# Antibody variants against a helix–loop–helix patch of SarZ

A phenylalanine stood out as the only aromatic residue at this site on SarZ, an HTH-type transcriptional regulator. It lay near the end of one helix, from which a short loop led into a second helix bearing acidic, nonpolar and basic side chains. The binder was an antibody Fv, with residues numbered sequentially along each chain. Every structure and binding effect described here was predicted by computation, and none was measured.

SarZ sequence: MEDLYLENQLCFPLYAASKEITKYYTPLLKPLGLTYTQYLVMLVLWEKHQVTMKDLGKILCLDSGTLTPVIKKLAEKEYLTRARDTLDERIVRISLTDNGKFLAKKAETIPSEIFAHLPLEPDELVLLQKLTTKMVNNFRHTT

Starting Fv: VH: QVQLVQSGAEVKKPGASVKVSCKAFGYIDKFTMDHWVRQAPGQGLEWVGWIYYPMGITNYAQKFQGRVTMTRDTSISTAYMELSRLRSDDTAVYYCARREPDEVNTYIWGQGTMVTVSS VL: DIQMTQSPSSVSASVGDRVTIACRASESVGNRLNWYQQRPGKAPQLLIYAASNLESGVPSRFSGSGSGTDFTLTINSLQPEDFATYYCQQGRGRTRTFGGGTKLEIK

The two are predicted to dock like this:
Amino acid sequence: MEDLYLENQLCFPLYAASKEITKYYTPLLKPLGLTYTQYLVMLVLWEKHQVTMKDLGKILCLDSGTLTPVIKKLAEKEYLTRARDTLDERIVRISLTDNGKFLAKKAETIPSEIFAHLPLEPDELVLLQKLTTKMVNNFRHTT
Amino acid sequence: QVQLVQSGAEVKKPGASVKVSCKAFGYIDKFTMDHWVRQAPGQGLEWVGWIYYPMGITNYAQKFQGRVTMTRDTSISTAYMELSRLRSDDTAVYYCARREPDEVNTYIWGQGTMVTVSS
Amino acid sequence: DIQMTQSPSSVSASVGDRVTIACRASESVGNRLNWYQQRPGKAPQLLIYAASNLESGVPSRFSGSGSGTDFTLTINSLQPEDFATYYCQQGRGRTRTFGGGTKLEIK
């Protein structure tokens, strides 16, 4: 049954490409003391400065079980704080610290360094980014 | 359809800088690649560089390295090309061209901006 | 940067003629070769992408061929509106390079 051959699946190249791209981040993130998922959290906070735990999970397509240990580690590093909302204790707010803000300067070349190493032509990368972003946005509406 | 409108003609002296703008009207895509291409009077097309937005990643032709800077202001849908330390052989029409990723890979061109460098 | 050599630099031809324009790259560009038409006083327009694919709306009398380092643009049954300058352009990797152009003059 050729429909069940791995080479004929859409899912496998997406999975494999994602894993390989993530490997390129490891040497770039090591001097910053970040894992890839920690870096993604920092990217959100560098943009938004403060988010709820719920919104962060929606943005990153991650559940609270995955995020809680990541947030705890980043708080131990003093890059962010975690606090319950004063008006509604069910809301957990994640806020960027001054140490976390400063870390952005050390990370600012990472996007261009990754882009330079991706094994596609620039035109292909633009289209790939548009298509994958479309997929992610559509998935966010189904959680 | 997207329409690109460039800033007006400029006259500059050698050693000065020029900043050409390229404003997009119509559809505004978050992910775009803007090219800048110039053409000296009576001469062929010469690629200056591109910028990929939103990450601001640039690549310039070797002859322009260190003299050209490409930027974009998303809030007003405007791309810029700045060329410094101008000399007379920089006299040209400067075009912006936007890569819209679609099934056909269409480029949209601005009308061109004449930059004249004379003493 | 990859250099592009285009020939001839100009050609004079009559309506109905077949015209062939050549483009050579200094190193392989695979199929990453585009052809542009520039009419007098106008911005360039894409005719052919990826060596041989016609851009939407381009008449079938235009065709492109080649790969690697050697490419051709062919115009069959030349029409009055084909008076223009034609450029090849390589699109491999991070940079782009245009050929020197071929001016097509209609008698």

Binder residues are labelled VH or VL, and unlabelled residues belong to SarZ. In the starting model, VH Trp50, VH Tyr52, VH Met55, VH Ile57 and VL Arg94 surrounded the phenylalanine, Phe115. VH Arg99 and VL Arg96 formed salt bridges with Asp123, as did VL Arg32 with Glu124 and VH Asp29 with Lys130.

## 1. VH P101M

VH P101M, in CDR-H3, was predicted to diminish binding. The proline had only grazed Lys130, and the methionine could not be placed with confidence. Proline may have helped to shape the loop, but the contacts did not settle the cause. The starting Fv remained the working design.

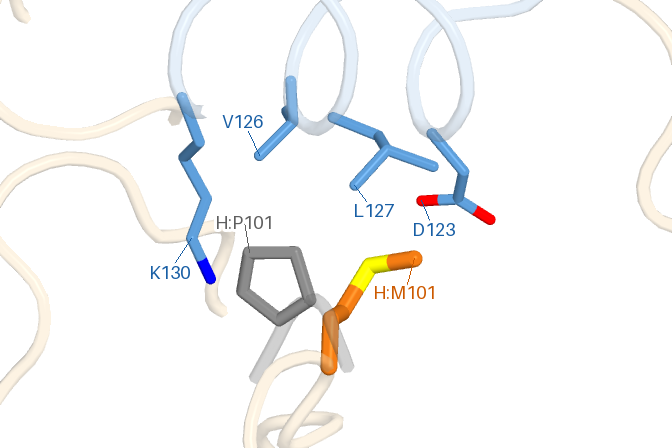
VH P101M, with the old side chain in gray, the new one in orange, and SarZ Asp123, Val126, Leu127 and Lys130 in blue. Dashes in these pictures mark polar contacts in a single prediction; the text counts only contacts that most of the models share.

## 2. VH M33L

With VH M33L in CDR-H1, the modelled interaction got stronger. Methionine had rested against Pro122 and Val126, whereas leucine kept Pro122 and exchanged Val126 for Asp123. Elsewhere, VL Arg32 lost its packing against Glu121. The shorter, branched side chain may have fitted the start of the second helix more neatly. The change entered the working design.

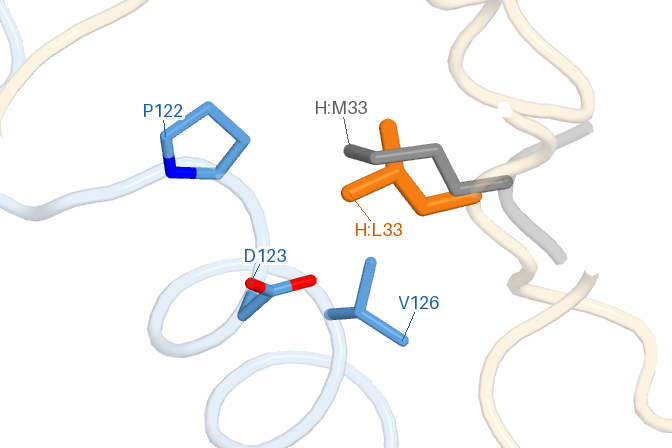
VH M33L beside SarZ Pro122, Asp123 and Val126.

## 3. VH T32D

The CDR-H1 change VH T32D scored about level with the working design. Threonine and aspartate each made only glancing contact with Val126, so the added charge apparently had little to act on. Threonine was retained.

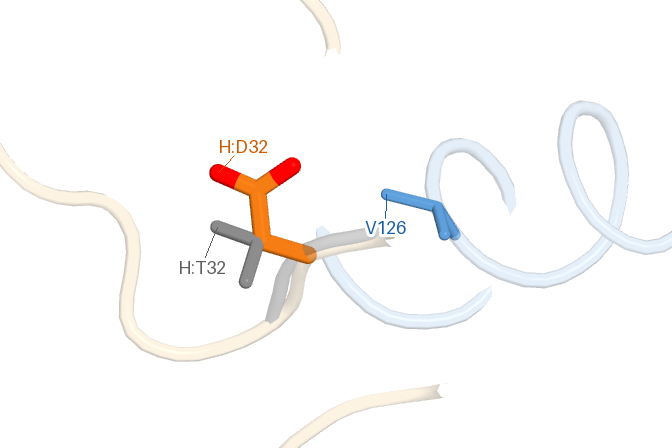
VH T32D shown with SarZ Val126.

## 4. VH R99L

VH R99L, in CDR-H3, was predicted to boost binding greatly. In the working design the arginine had packed against Asp123, and leucine reached both Asp123 and Val126. VH Tyr52 gained a hydrogen bond to the Leu125 backbone, while VL Arg32 regained Glu121 and formed a salt bridge with Asp123. A hydrogen bond from VH Tyr107 to Asp123 was lost.

Despite the nearby acid, a compact nonpolar residue seemed to suit this position, perhaps because it let its neighbors settle against the helix while another arginine paired with the charge. The change was carried forward.

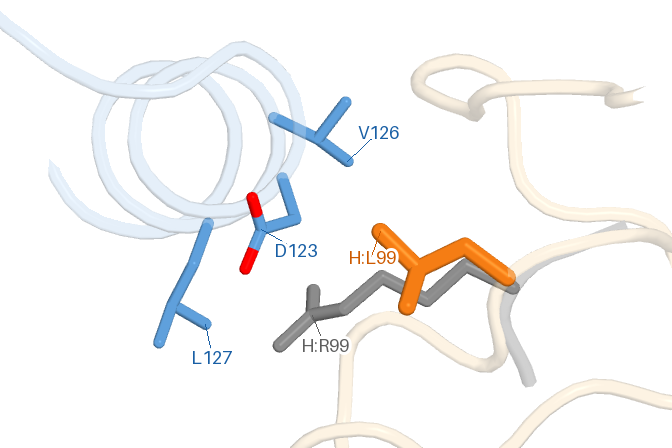
VH R99L with SarZ Asp123, Val126 and Leu127.

## 5. VL R94N

The design carrying VL R94N in CDR-L3 was expected to be a weaker binder. Arginine had hydrogen-bonded to the backbone of Phe115, Leu118 and Leu120 while lying against Phe115 and Pro122. Asparagine merely brushed Pro122. Although it can donate hydrogen bonds, it was probably too short to reach the backbone where the first helix turned into the loop. Arginine stayed.

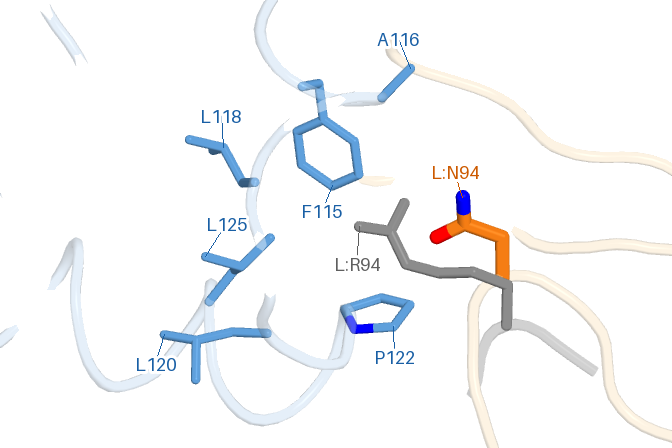
VL R94N with SarZ residues including Phe115, Leu118, Leu120 and Pro122.

## 6. VH L99V

VH L99V left predicted binding essentially unchanged. Valine gave up leucine's packing against Asp123 and Val126, keeping only a faint touch on Asp123. Further along CDR-H3, however, VH Val104 gained contact with Asp123 and Glu124, and VH Asn105 made a backbone hydrogen bond to Asp123.

These gains may have offset the loss. The tie also suggested that removing arginine had mattered more in design 4 than reaching Val126. The working design kept leucine.

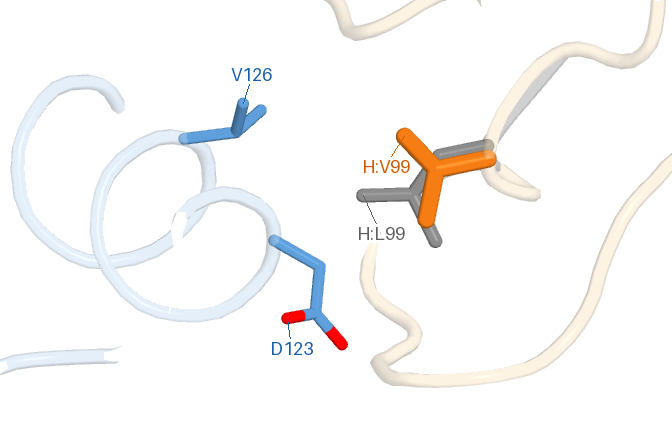
VH L99V beside SarZ Asp123 and Val126.

## 7. VL R92Y

VL R92Y, in CDR-L3, was computed to be neutral. Both side chains lay at the fringe of Glu121, and the arginine had no salt bridge to lose. The change was not adopted.

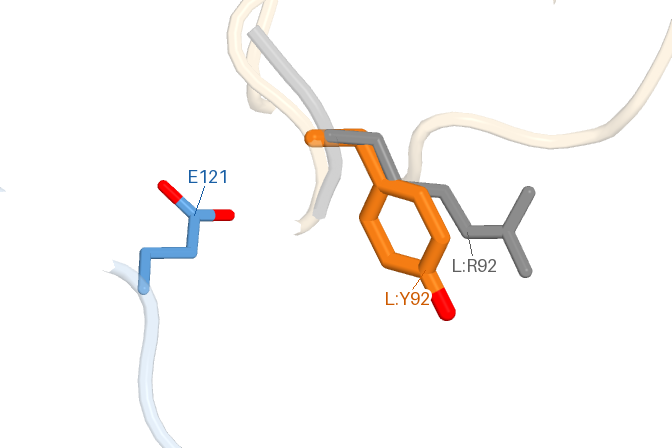
VL R92Y shown with SarZ Glu121.

## 8. VL R96Y

VL R96Y, also in CDR-L3, scored above the working design. It removed a salt bridge with Asp123, and the tyrosine found no consistent contact with SarZ. Elsewhere, VH Tyr52 gained packing against Pro122, and VH Val104 against Asp123 and Glu124, while VH Met55 lost Phe115.

The benefit therefore seemed indirect. With VL Arg32 already paired to Asp123, this arginine may have been dispensable, and tyrosine may have supported the neighboring VH loops better. The change joined the working design.

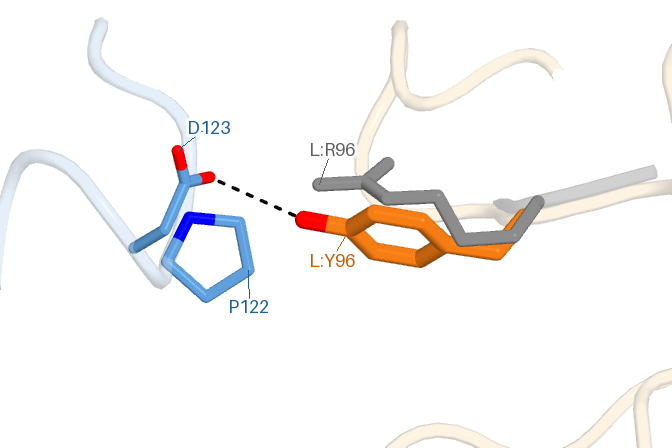
VL R96Y with SarZ Pro122 and Asp123.

## 9. VL R94L

The modelled interaction got much weaker with VL R94L. Leucine lay against Ala116 alone, forfeiting arginine's hydrogen bonds to the backbone of Phe115, Leu118 and Leu120, its packing against Phe115 and Pro122, and a backbone hydrogen bond to Glu121. VH Tyr52 also lost Pro122, and VH Val104 lost Asp123 and Glu124, although VH Pro101 gained Val126. A hydrocarbon side chain cannot bond to backbone carbonyls, which probably explained much of the drop. The change was set aside.

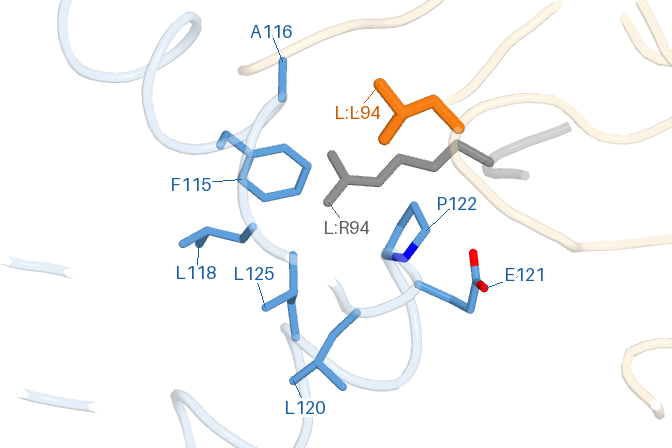
VL R94L with SarZ residues including Phe115, Ala116, Leu118 and Leu120.

## 10. VL R94F

VL R94F was computed to be strongly unfavorable. The ring preserved packing against Phe115 and Pro122, but the position's hydrogen bonds disappeared, and VH Tyr52 lost Pro122. Covering the same nonpolar residues was apparently no substitute for the polar bonds, and arginine was kept.

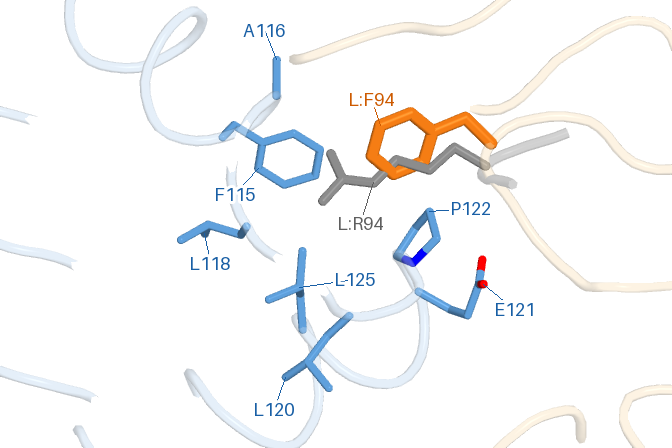
VL R94F with SarZ Phe115, Pro122 and nearby loop residues.

## 11. VH Y52W

The CDR-H2 change VH Y52W scored below the working design. Tryptophan kept contact with Phe115, Leu125 and Val126, still hydrogen-bonded to Gln129 and now packed against it too. It lacked tyrosine's contact with Pro122 and its hydrogen bond to the Leu125 backbone.

CDR-H3 contacts shifted as well. VH Pro101 gained Val126, Leu127 and a backbone hydrogen bond to Lys130, while VH Asp102 lost its salt bridge with Lys130 and VH Val104 left Asp123 and Glu124. The larger ring may have altered how the helix sat against VH. Tyrosine was retained.

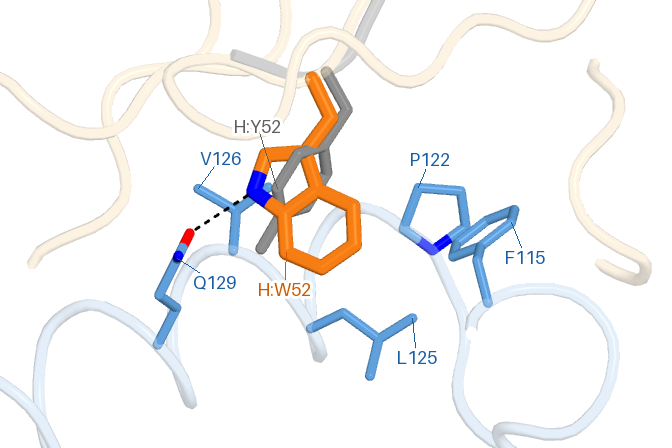
VH Y52W among SarZ Phe115, Pro122, Leu125, Val126 and Gln129.

## 12. VL G91E

VL G91E, in CDR-L3, made no clear difference to predicted binding. Glycine had scarcely reached Glu121, and glutamate placed its negative charge near that of Asp123. VH Leu33 and VH Val104 lost their packing against Asp123, and VH Tyr52 lost Pro122. The contacts did not explain why this was tolerated. Glycine stayed.

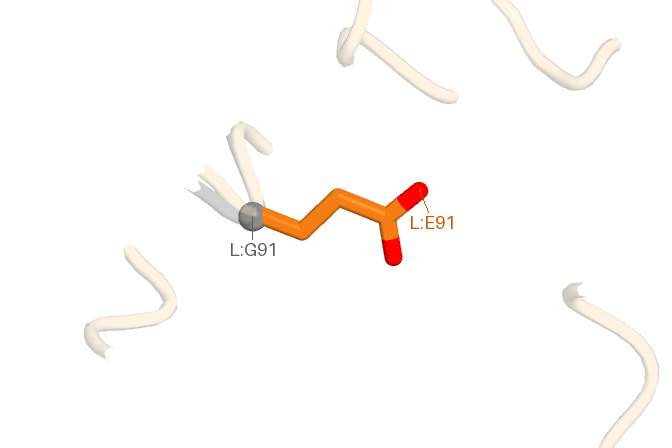
Close-up of VL G91E, with no SarZ residue near enough to be drawn.

## 13. VL R92Y

VL R92Y, now in a design containing VL Tyr96, again scored on a par with the working design. Either residue only skimmed Glu121. VL Tyr96 gained contact with Pro122, while VH Val104 lost Glu124 and VH Asn105 lost its backbone hydrogen bond to Asp123. These shifts may have balanced out, and the change was not kept.

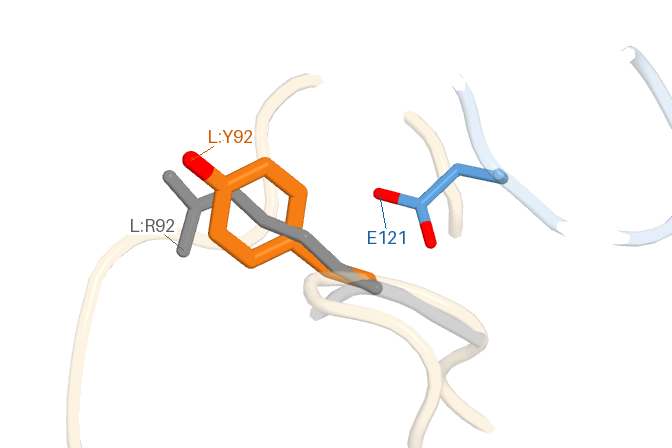
VL R92Y alongside SarZ Glu121.

## 14. VL R94I

VL R94I was predicted to diminish binding sharply. In place of arginine's hydrogen bonds and packing, isoleucine made only marginal contact with Glu121 and Pro122, and VH Tyr52 lost Pro122. The branched side chain seemed to lack both the reach and the polarity needed at the helix end. The working design was unchanged.

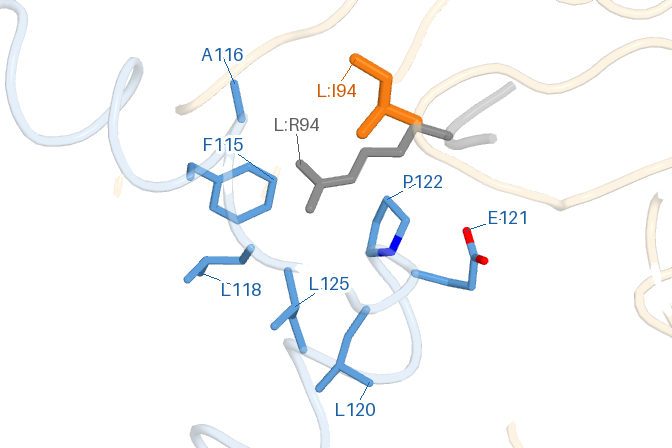
VL R94I with SarZ residues including Phe115, Glu121 and Pro122.

## 15. VL R94Y

VL R94Y was computed to be unfavorable. Like phenylalanine, tyrosine lay against Phe115 and Pro122 without reproducing arginine's hydrogen bonds, and VH Tyr52 again lost Pro122. The penalty was smaller than for phenylalanine, a difference the contacts did not account for. Arginine remained.

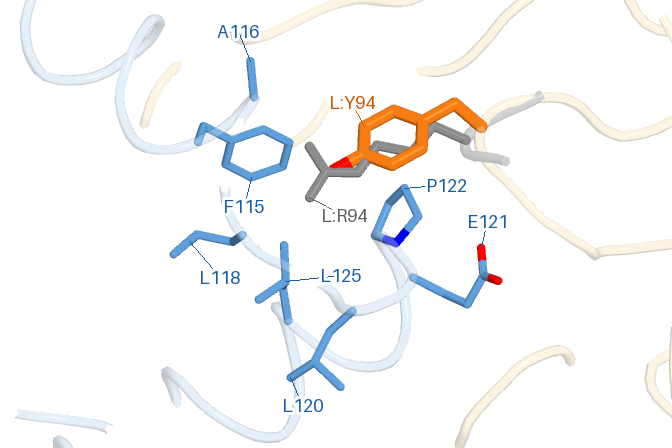
VL R94Y with SarZ residues including Phe115, Leu118, Leu120 and Pro122.

## The resulting design and what the predictions favored

The best design overall carried VH M33L/R99L and VL R96Y. It was expected to be a much stronger binder than the starting Fv, and its interface was modelled with confidence.

Final Fv: VH: QVQLVQSGAEVKKPGASVKVSCKAFGYIDKFTLDHWVRQAPGQGLEWVGWIYYPMGITNYAQKFQGRVTMTRDTSISTAYMELSRLRSDDTAVYYCARLEPDEVNTYIWGQGTMVTVSS VL: DIQMTQSPSSVSASVGDRVTIACRASESVGNRLNWYQQRPGKAPQLLIYAASNLESGVPSRFSGSGSGTDFTLTINSLQPEDFATYYCQQGRGRTYTFGGGTKLEIK

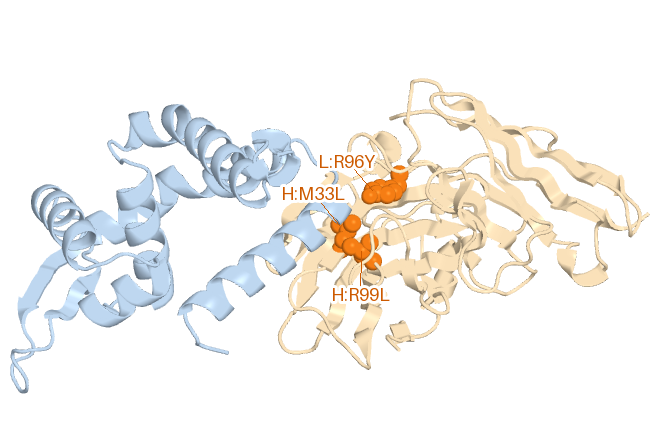
The whole final complex, with SarZ in pale blue, the Fv in pale orange and the side chains that differ from the start as orange spheres.

The predictions favored keeping VL Arg94, whose long side chain could lie against Phe115 and Pro122 while donating hydrogen bonds to the backbone of the helix end and loop. Every replacement tried scored lower, the wholly nonpolar ones by the widest margins. At VH position 52 they preferred tyrosine, with its packing and its hydrogen bonds to Leu125 and Gln129, over the bulkier tryptophan, and at VH position 101 proline over methionine.

Around Pro122, Asp123 and Val126, they favored compact aliphatic residues: leucine at VH position 33, and leucine or valine at VH position 99. Crowding Asp123 with arginines appeared best avoided, since uncharged residues scored higher at VH position 99 and VL position 96, leaving VL Arg32 to pair with Asp123 and Glu124.

VH Trp50 and VH Ile57 on Phe115, and VH Asp29, VH Phe31 and VH Asp102 around Lys130, also lined the modelled interface but were never varied. The changes tried at the peripheral VH Thr32, VL Gly91 and VL Arg92 offered no predicted gain.